# Antibody Fv variants against a KTSC domain-containing protein

The target was a KTSC domain-containing protein from Chitinophagaceae.

Target sequence: MGKPVFTTKSTTIHRIDYNDKEKSMEIEFRSGNVYRYYDIPARLWKVFQLYIECEGSPGSFFNEYIKGQFTSEKIKDVNAEED

Starting Fv, numbered sequentially along each chain: VH: EVQLLESGGGLVQPGGSLRLSCAASGFTIEDVYMSWVRQAPGKGLEWVSSILPLIGTTYYADSVKGRFTISRDNSKNTLYLQMNSLRAEDTAVYYCARTRVTSDGDSTGMDVWGQGTTVTVSS VL: QAVLTQPASLSASPGASASLTCTLRSGINVGDKKIYWYQQKPGSPPQYLLRYYSDSDKQQGSGVPSRFSGSKDASANAGILLISGLQSEDEADYYCMIRHDKSHVFGGGTKLTVL

A model of the two together, with the target as the first chain:
Amino acid sequence: MGKPVFTTKSTTIHRIDYNDKEKSMEIEFRSGNVYRYYDIPARLWKVFQLYIECEGSPGSFFNEYIKGQFTSEKIKDVNAEED
Amino acid sequence: EVQLLESGGGLVQPGGSLRLSCAASGFTIEDVYMSWVRQAPGKGLEWVSSILPLIGTTYYADSVKGRFTISRDNSKNTLYLQMNSLRAEDTAVYYCARTRVTSDGDSTGMDVWGQGTTVTVSS
Amino acid sequence: QAVLTQPASLSASPGASASLTCTLRSGINVGDKKIYWYQQKPGSPPQYLLRYYSDSDKQQGSGVPSRFSGSKDASANAGILLISGLQSEDEADYYCMIRHDKSHVFGGGTKLTVL
């Protein structure tokens, strides 16, 4: 039961929303695209929060420890939008 | 029953080396943020180094960068501080300390401290 | 200039309140920082008291009495530790800490005397 984290200083990530019940992480990128990552352990999310608190780059953490390591789904694609 | 116990302090000459240990019990050291904090005689607290849970990213105070190395051995549930090129100004009581993220996602301060181990750097 | 500045000493009477300040260096805005507070008695390691960011984002250390509280004075660029209803056992050294520039930084400490 955590709150979304907004990253005003990241050049790639805007928002991170972890759902502890589902063990899923939604990441909204600065592009507006949103991905959901599955089976993210709560302890990895806690480390991510600490990393950000210690002024680590959210994009760097994502690239090193999340990207390509968990099943993911694009849930919003801004380029697929219609008028 | 959550405890931290430092050891390995002693008298060493300038330029020497020393390795401190911090044995943890009652929790898993890999799951928490661990730090070394020192206190020179009659002085305040000075943060030395930290290691992130799980991924093991390390951070150092400018005063010790390149000379000190923080590490942990998860199988022994023990934190280490390797201190090389010791100087007189490194004389202090060295504490290890734990920081947690609570169930609500909030980080604590350093909520558990050991009793400290004394390092004396003197000719 | 030190990142955090605390007065070296402060005295207050039993039953009164003490307000301990932790002033951040120019260029670091207190509004952006979580302020951590620790108590240390002679011969003992420090003990965590509390963290304050805002009234909606604060955390009391385990077993720390509610008479210990945190706040900020934005005009002074300072974190504040308030101890109300002072007791003799509150006589101790008090340190503030912030995370800054990938580091943890402690203030120089304030010795609180309860007389």
């Amino acid at each position: 039961m955590g709150k979304p984290v907004f990253t005003t200083k990241s050049t790639t990530i805007h928002r991170i929303d972890y759902n502890d019940k589902e063990k899923s992480m939604e990441i909204e990128f600065r592009s507006g695209n949103v991905y959901r990552y599955y089976d993210i352990p709560a302890r990895l999310w806690k480390v991510f929060q600490l990393y950000i608190e210690c002024e680590g780059s959210p994009g760097s953490f994502f690239n090193e420890y999340i990207k390509g390591q968990f099943t993911s789904e694009k849930i919003k694609d801004v380029n697929a939008e219609e008028d | 029953e959550v405890q931290l116990l430092e050891s390995g302090g002693g008298l060493v000459q300038p330029g020497g080396s020393l390795r401190l240990s911090c044995a943890a019990s009652g929790f898993t050291i890999e799951d928490v943020y661990m730090s070394w904090v020192r206190q020179a005689p009659g002085k305040g607290l000075e943060w030395v180094s930290s290691i992130l849970p799980l991924i093991g990213t390390t951070y150092y105070a400018d005063s010790v960068k390149g000379r000190f190395t923080i590490s942990r051995d998860n199988s022994k549930n023990t934190l280490y501080l390797q201190m090389n090129s010791l100087r007189a100004e490194d004389t202090a009581v060295y504490y290890c300390a734990r920081t947690r993220v609570t169930s609500d996602g909030d980080s604590t301060g350093m909520d558990v401290w050991g009793q400290g181990t004394t390092v004396t750097v003197s000719s | 200039q030190a990142v955090l500045t605390q007065p070296a000493s402060l005295s207050a009477s039993p039953g009164a309140s003490a307000s301990l300040t932790c002033t951040l260096r120019s260029g670091i805005n207190v509004g952006d920082k979580k302020i951590y507070w620790y108590q240390q008695k002679p011969g003992s390691p420090p003990q965590y008291l509390l963290r304050y960011y805002s009234d909606s984002d604060k955390q009391q250390g385990s077993g720390v009495p509610s008479r210990f509280s945190g706040s900020k004075d934005a005009s002074a660029n300072a974190g504040i530790l308030l101890i109300s209803g002072l007791q003799s056992e509150d006589e101790a050294d008090y340190y503030c800490m912030i995370r800054h520039d990938k580091s943890h930084v402690f203030g120089g400490g304030t010795k609180l005397t309860v007389l």

All structures and effects described here were computed rather than measured, and real binding may differ.

## The loops around the target helix

In the first trial, light-chain Lys34His was predicted to leave binding about the same. Lys34 in CDR-L1 had formed a salt bridge with target Glu53, which the shorter, largely neutral histidine only grazed. The contacts did not clearly explain why this loss was tolerated, and the parent sequence kept lysine.

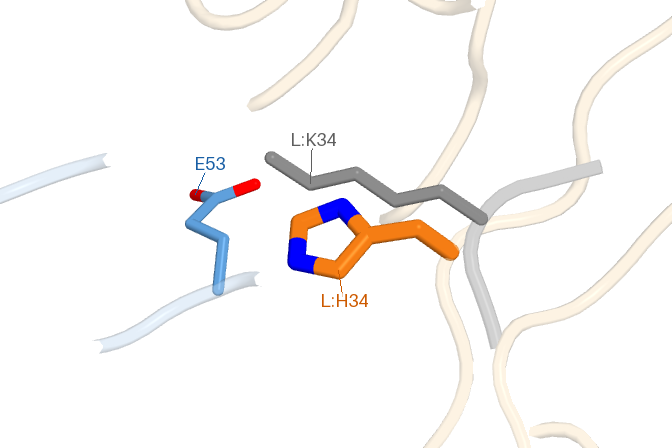
Light-chain Lys34His beside target Glu53, with the old side chain in gray, the new one in orange and the target in blue. Dashes in these pictures mark polar contacts in a single prediction; some don't hold up in repeat predictions, and the text doesn't count them.

Heavy-chain Gly105Gln was expected to give a weaker binder and was dropped. Gly105 in CDR-H3 had only brushed target Gln49, and the variant could not be placed reliably on the target. The loop may need glycine's small size or backbone freedom.

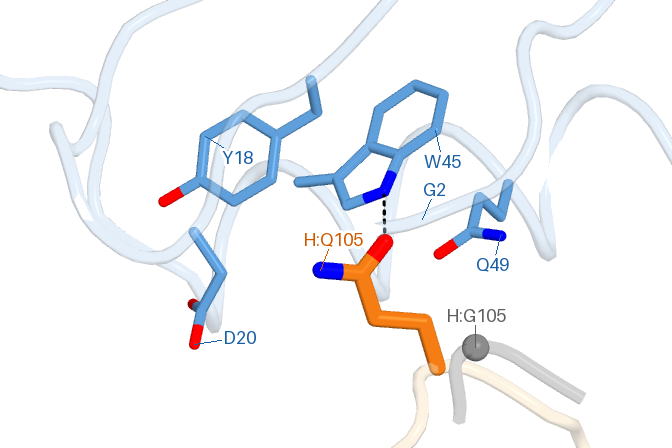
Heavy-chain Gly105Gln with target Gly2, Tyr18, Asp20, Trp45 and Gln49.

Heavy-chain Ser107His was predicted to weaken binding, so serine stayed. This CDR-H3 residue had hydrogen-bonded to target Glu53, whereas the histidine variant had no dependable binding geometry. The imidazole ring was perhaps too bulky for the site.

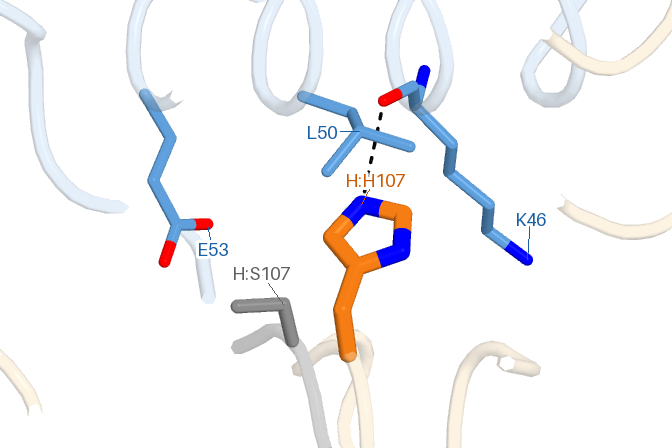
Heavy-chain Ser107His with target Lys46, Leu50 and Glu53.

With heavy-chain Leu54Val, the Fv was expected to be a weaker binder, and leucine was retained. Leu54 in CDR-H2 had rested against target Arg43 and Val47. The variant's placement was uncertain, but the shorter valine may have failed to span that surface.

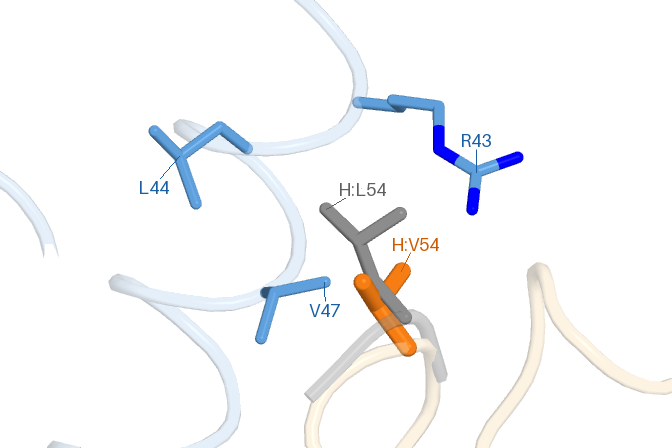
Heavy-chain Leu54Val with target Arg43, Leu44 and Val47.

Heavy-chain Val101Tyr made little difference to predicted binding and was not adopted. Both side chains lay against target Lys46 and Leu50. This CDR-H3 position apparently had room for an aromatic ring but gained nothing from it.

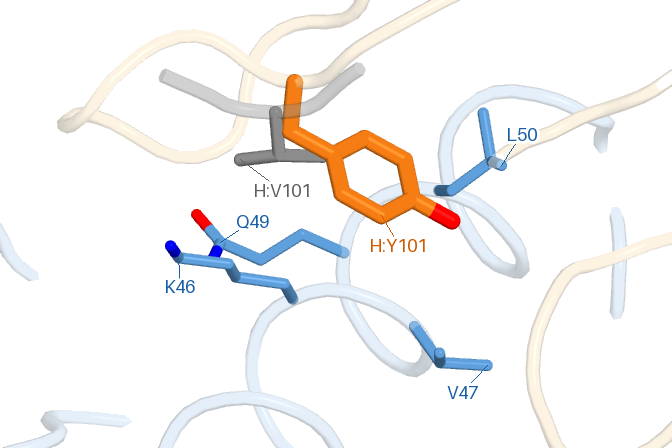
Heavy-chain Val101Tyr with target Lys46, Val47, Gln49 and Leu50.

Heavy-chain Ser107Val was predicted to strengthen binding greatly and entered the parent sequence. Serine's hydrogen bond to target Glu53 gave way to packing against target Leu50 and Glu53, and light-chain Lys34 also settled against that glutamate. A compact, branched side chain probably suited the nonpolar surface formed by leucine and the methylene groups of glutamate. Burying such a surface can be worth more than a hydrogen bond for which water competes.

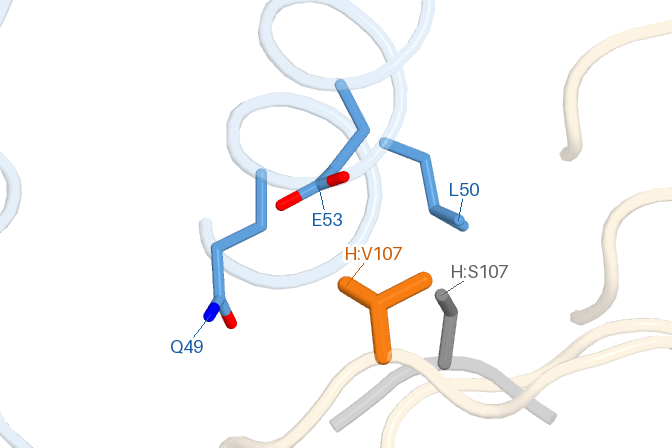
Heavy-chain Ser107Val with target Gln49, Leu50 and Glu53.

## Heavy-chain contacts from target Arg43 to Glu53

Against the new parent sequence, heavy-chain Asp31Glu was expected to bind about equally well and was not kept. Asp31 in CDR-H1 had formed a salt bridge with target Arg43. The longer glutamate found no consistent partner, and heavy-chain Val107 lost contact with target Leu50. Retaining a negative charge near the arginine may have been sufficient.

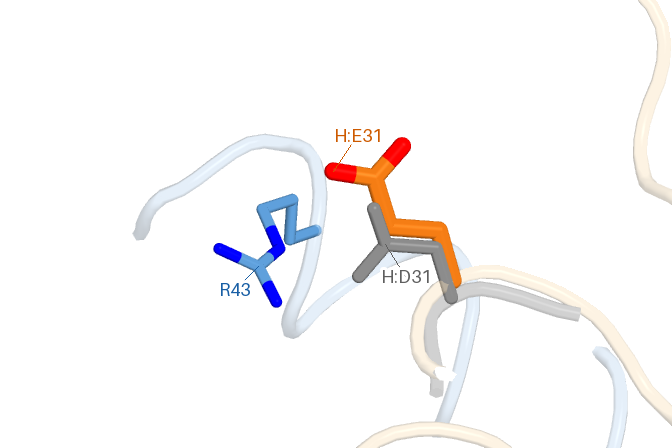
Heavy-chain Asp31Glu with target Arg43.

A much weaker binder was expected from heavy-chain Val107Ala, so valine remained. Valine had covered target Leu50 and Glu53, while the alanine variant could not be positioned with confidence. Together with serine and histidine, this suggested a need for both nonpolar character and a close fit, with alanine too small to supply it.

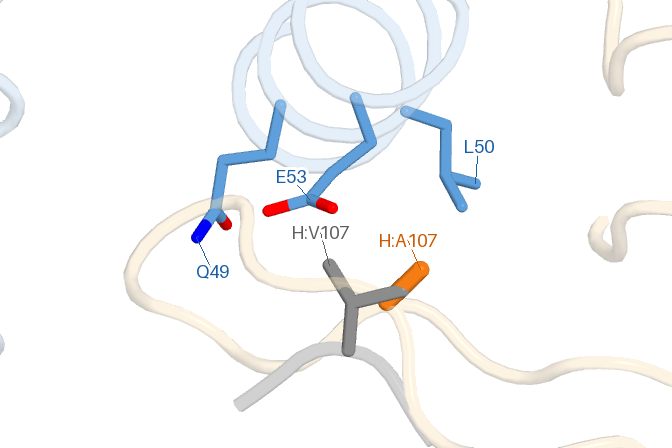
Heavy-chain Val107Ala, laid onto the parent sequence's pose, with target Gln49, Leu50 and Glu53.

Heavy-chain Leu52Lys was predicted to weaken binding sharply and was discarded. Leu52 in CDR-H2 had nestled against target Leu50 and Tyr51, and no reliable complex emerged with lysine. The likely cost was stripping water from a charged group to place it on a hydrophobic patch.

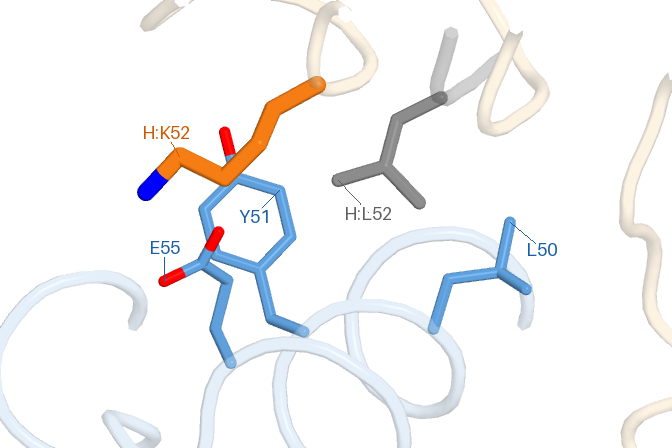
Heavy-chain Leu52Lys with target Leu50, Tyr51 and Glu55.

The heavy-chain Asp31Ser variant was expected to be a weaker binder and was set aside. Serine lost the salt bridge to target Arg43 and only skimmed target Val47 and Leu50. Heavy-chain Tyr33, Leu52 and Ile55 also lost packing on that hydrophobic pair, which new contacts from heavy-chain Tyr59, Val101 and Asp106 apparently did not offset. Since glutamate had been tolerated, charge seemed to be what mattered at position 31.

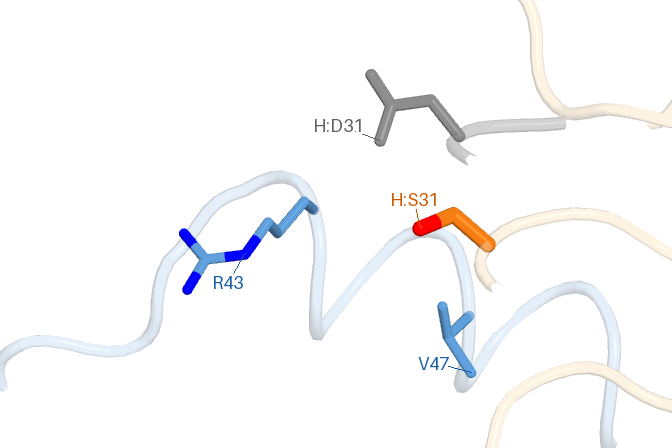
Heavy-chain Asp31Ser with target Arg43 and Val47.

## CDR-L3 and the acidic patch

Light-chain Arg99Ile was predicted to strengthen binding and was carried forward. Arginine had formed a salt bridge with target Glu53, whereas isoleucine packed against target Glu53 and Glu55. Light-chain Lys34 and Lys33 already paired with these glutamates, so nonpolar contact may have been more useful than another positive charge.

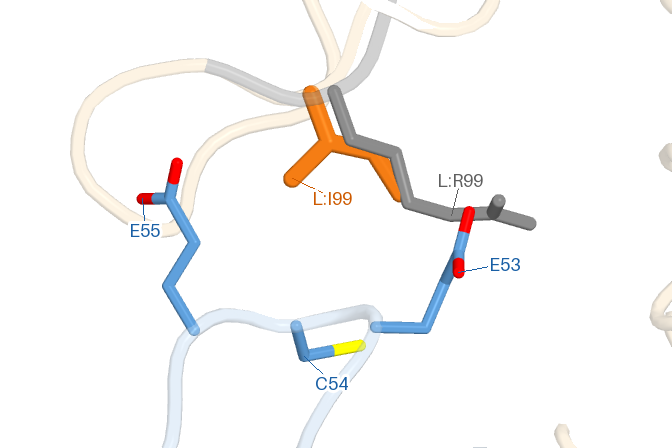
Light-chain Arg99Ile with target Glu53, Cys54 and Glu55.

Predicted binding was essentially unchanged by light-chain Asp101Ser, and the parent sequence kept aspartate. Both residues hydrogen-bonded to target Glu55 through their own backbone, which probably explains why the side chain mattered little.

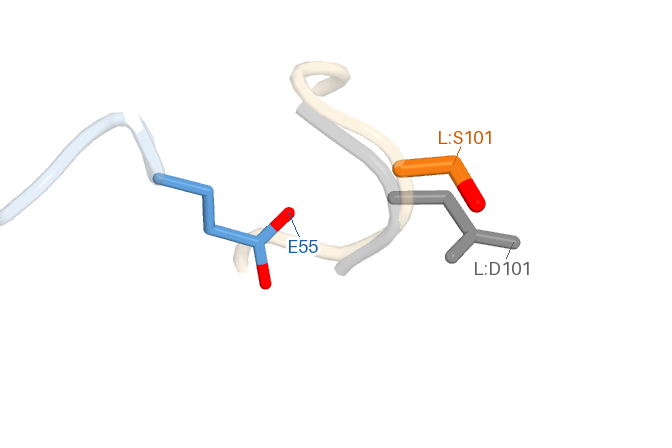
Light-chain Asp101Ser with target Glu55.

## The heavy chain around target Leu50

Heavy-chain Tyr33Leu was expected to give a stronger binder and joined the parent sequence. Like tyrosine, leucine at this CDR-H1 position lay against target Leu50 and Cys54, and heavy-chain Asp106 gained a salt bridge with target Lys3. The smaller aliphatic side chain may have fitted more snugly, although its unchanged partners left the cause uncertain.

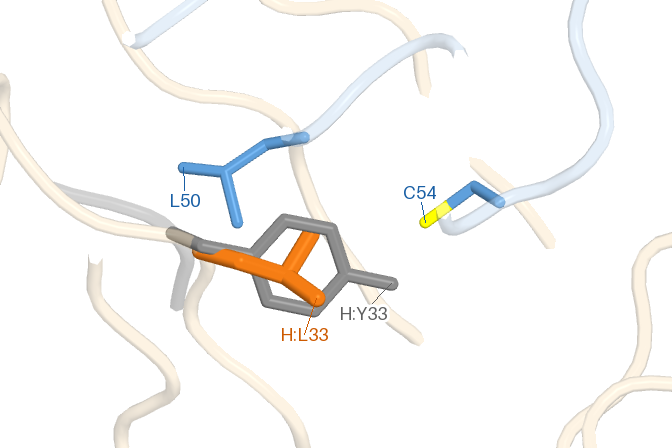
Heavy-chain Tyr33Leu with target Leu50 and Cys54.

Heavy-chain Leu33Asn was predicted to weaken binding severely, so leucine stayed. Asparagine still touched target Leu50 but lost target Cys54. Neighboring residues made some new contacts, but heavy-chain Glu30 lost its salt bridge to target Arg43, and heavy-chain Leu52 and Ile55 parted from target Leu50 and Val47, respectively. Because asparagine resembles leucine in size, its polarity was the likelier problem.

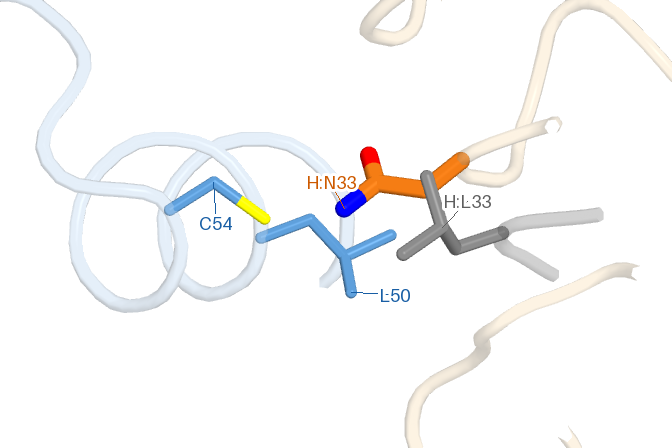
Heavy-chain Leu33Asn with target Leu50 and Cys54.

Heavy-chain Arg100Gly was expected to yield a weaker binder and was not retained. Either residue made only glancing contact with target Leu50. With glycine, however, heavy-chain Leu33 and Leu52 lost their packing on that leucine, and heavy-chain Glu30 lost its salt bridge, despite new packing elsewhere. Arginine may have acted indirectly by supporting the shape of CDR-H3.

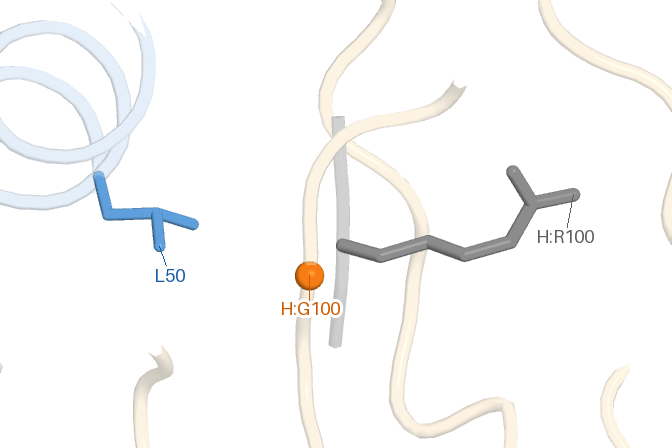
Heavy-chain Arg100Gly with target Leu50.

## The interface as a whole

The best design combined heavy-chain Tyr33Leu + Ser107Val with light-chain Arg99Ile. It was expected to be a much stronger binder than the starting Fv, and its interface was modelled with confidence.

Final sequence: VH: EVQLLESGGGLVQPGGSLRLSCAASGFTIEDVLMSWVRQAPGKGLEWVSSILPLIGTTYYADSVKGRFTISRDNSKNTLYLQMNSLRAEDTAVYYCARTRVTSDGDVTGMDVWGQGTTVTVSS VL: QAVLTQPASLSASPGASASLTCTLRSGINVGDKKIYWYQQKPGSPPQYLLRYYSDSDKQQGSGVPSRFSGSKDASANAGILLISGLQSEDEADYYCMIIHDKSHVFGGGTKLTVL

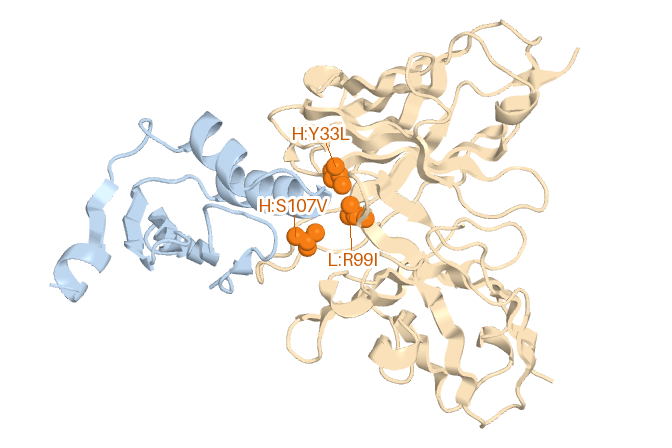
The final complex, with the target in pale blue, the binder in pale orange and the side chains that differ from the start as orange spheres.

The predictions favored a hydrophobic center, with heavy-chain Leu33, Leu52, Pro53, Leu54, Ile55, Tyr59 and Val101 covering target Val47, Leu50, Tyr51 and Cys54. Beside target Glu53, they favored branched nonpolar residues, valine at heavy-chain 107 and isoleucine at light-chain 99, even at the cost of polar bonds.

Complementary charges lined the modelled rim. Heavy-chain Glu30 and Asp31 met target Arg43, heavy-chain Asp106 met target Lys3, and light-chain Lys33 and Lys34 met target Glu55 and Glu53. An acidic residue was preferred at heavy-chain 31, whereas light-chain 34 tolerated histidine.

Within the heavy chain, the predictions argued against a charge at 52, a small polar residue at 33, a shorter side chain at 54, and either a tiny or a bulky one at 107. They also favored keeping heavy-chain Arg100 and Gly105, which may help shape CDR-H3.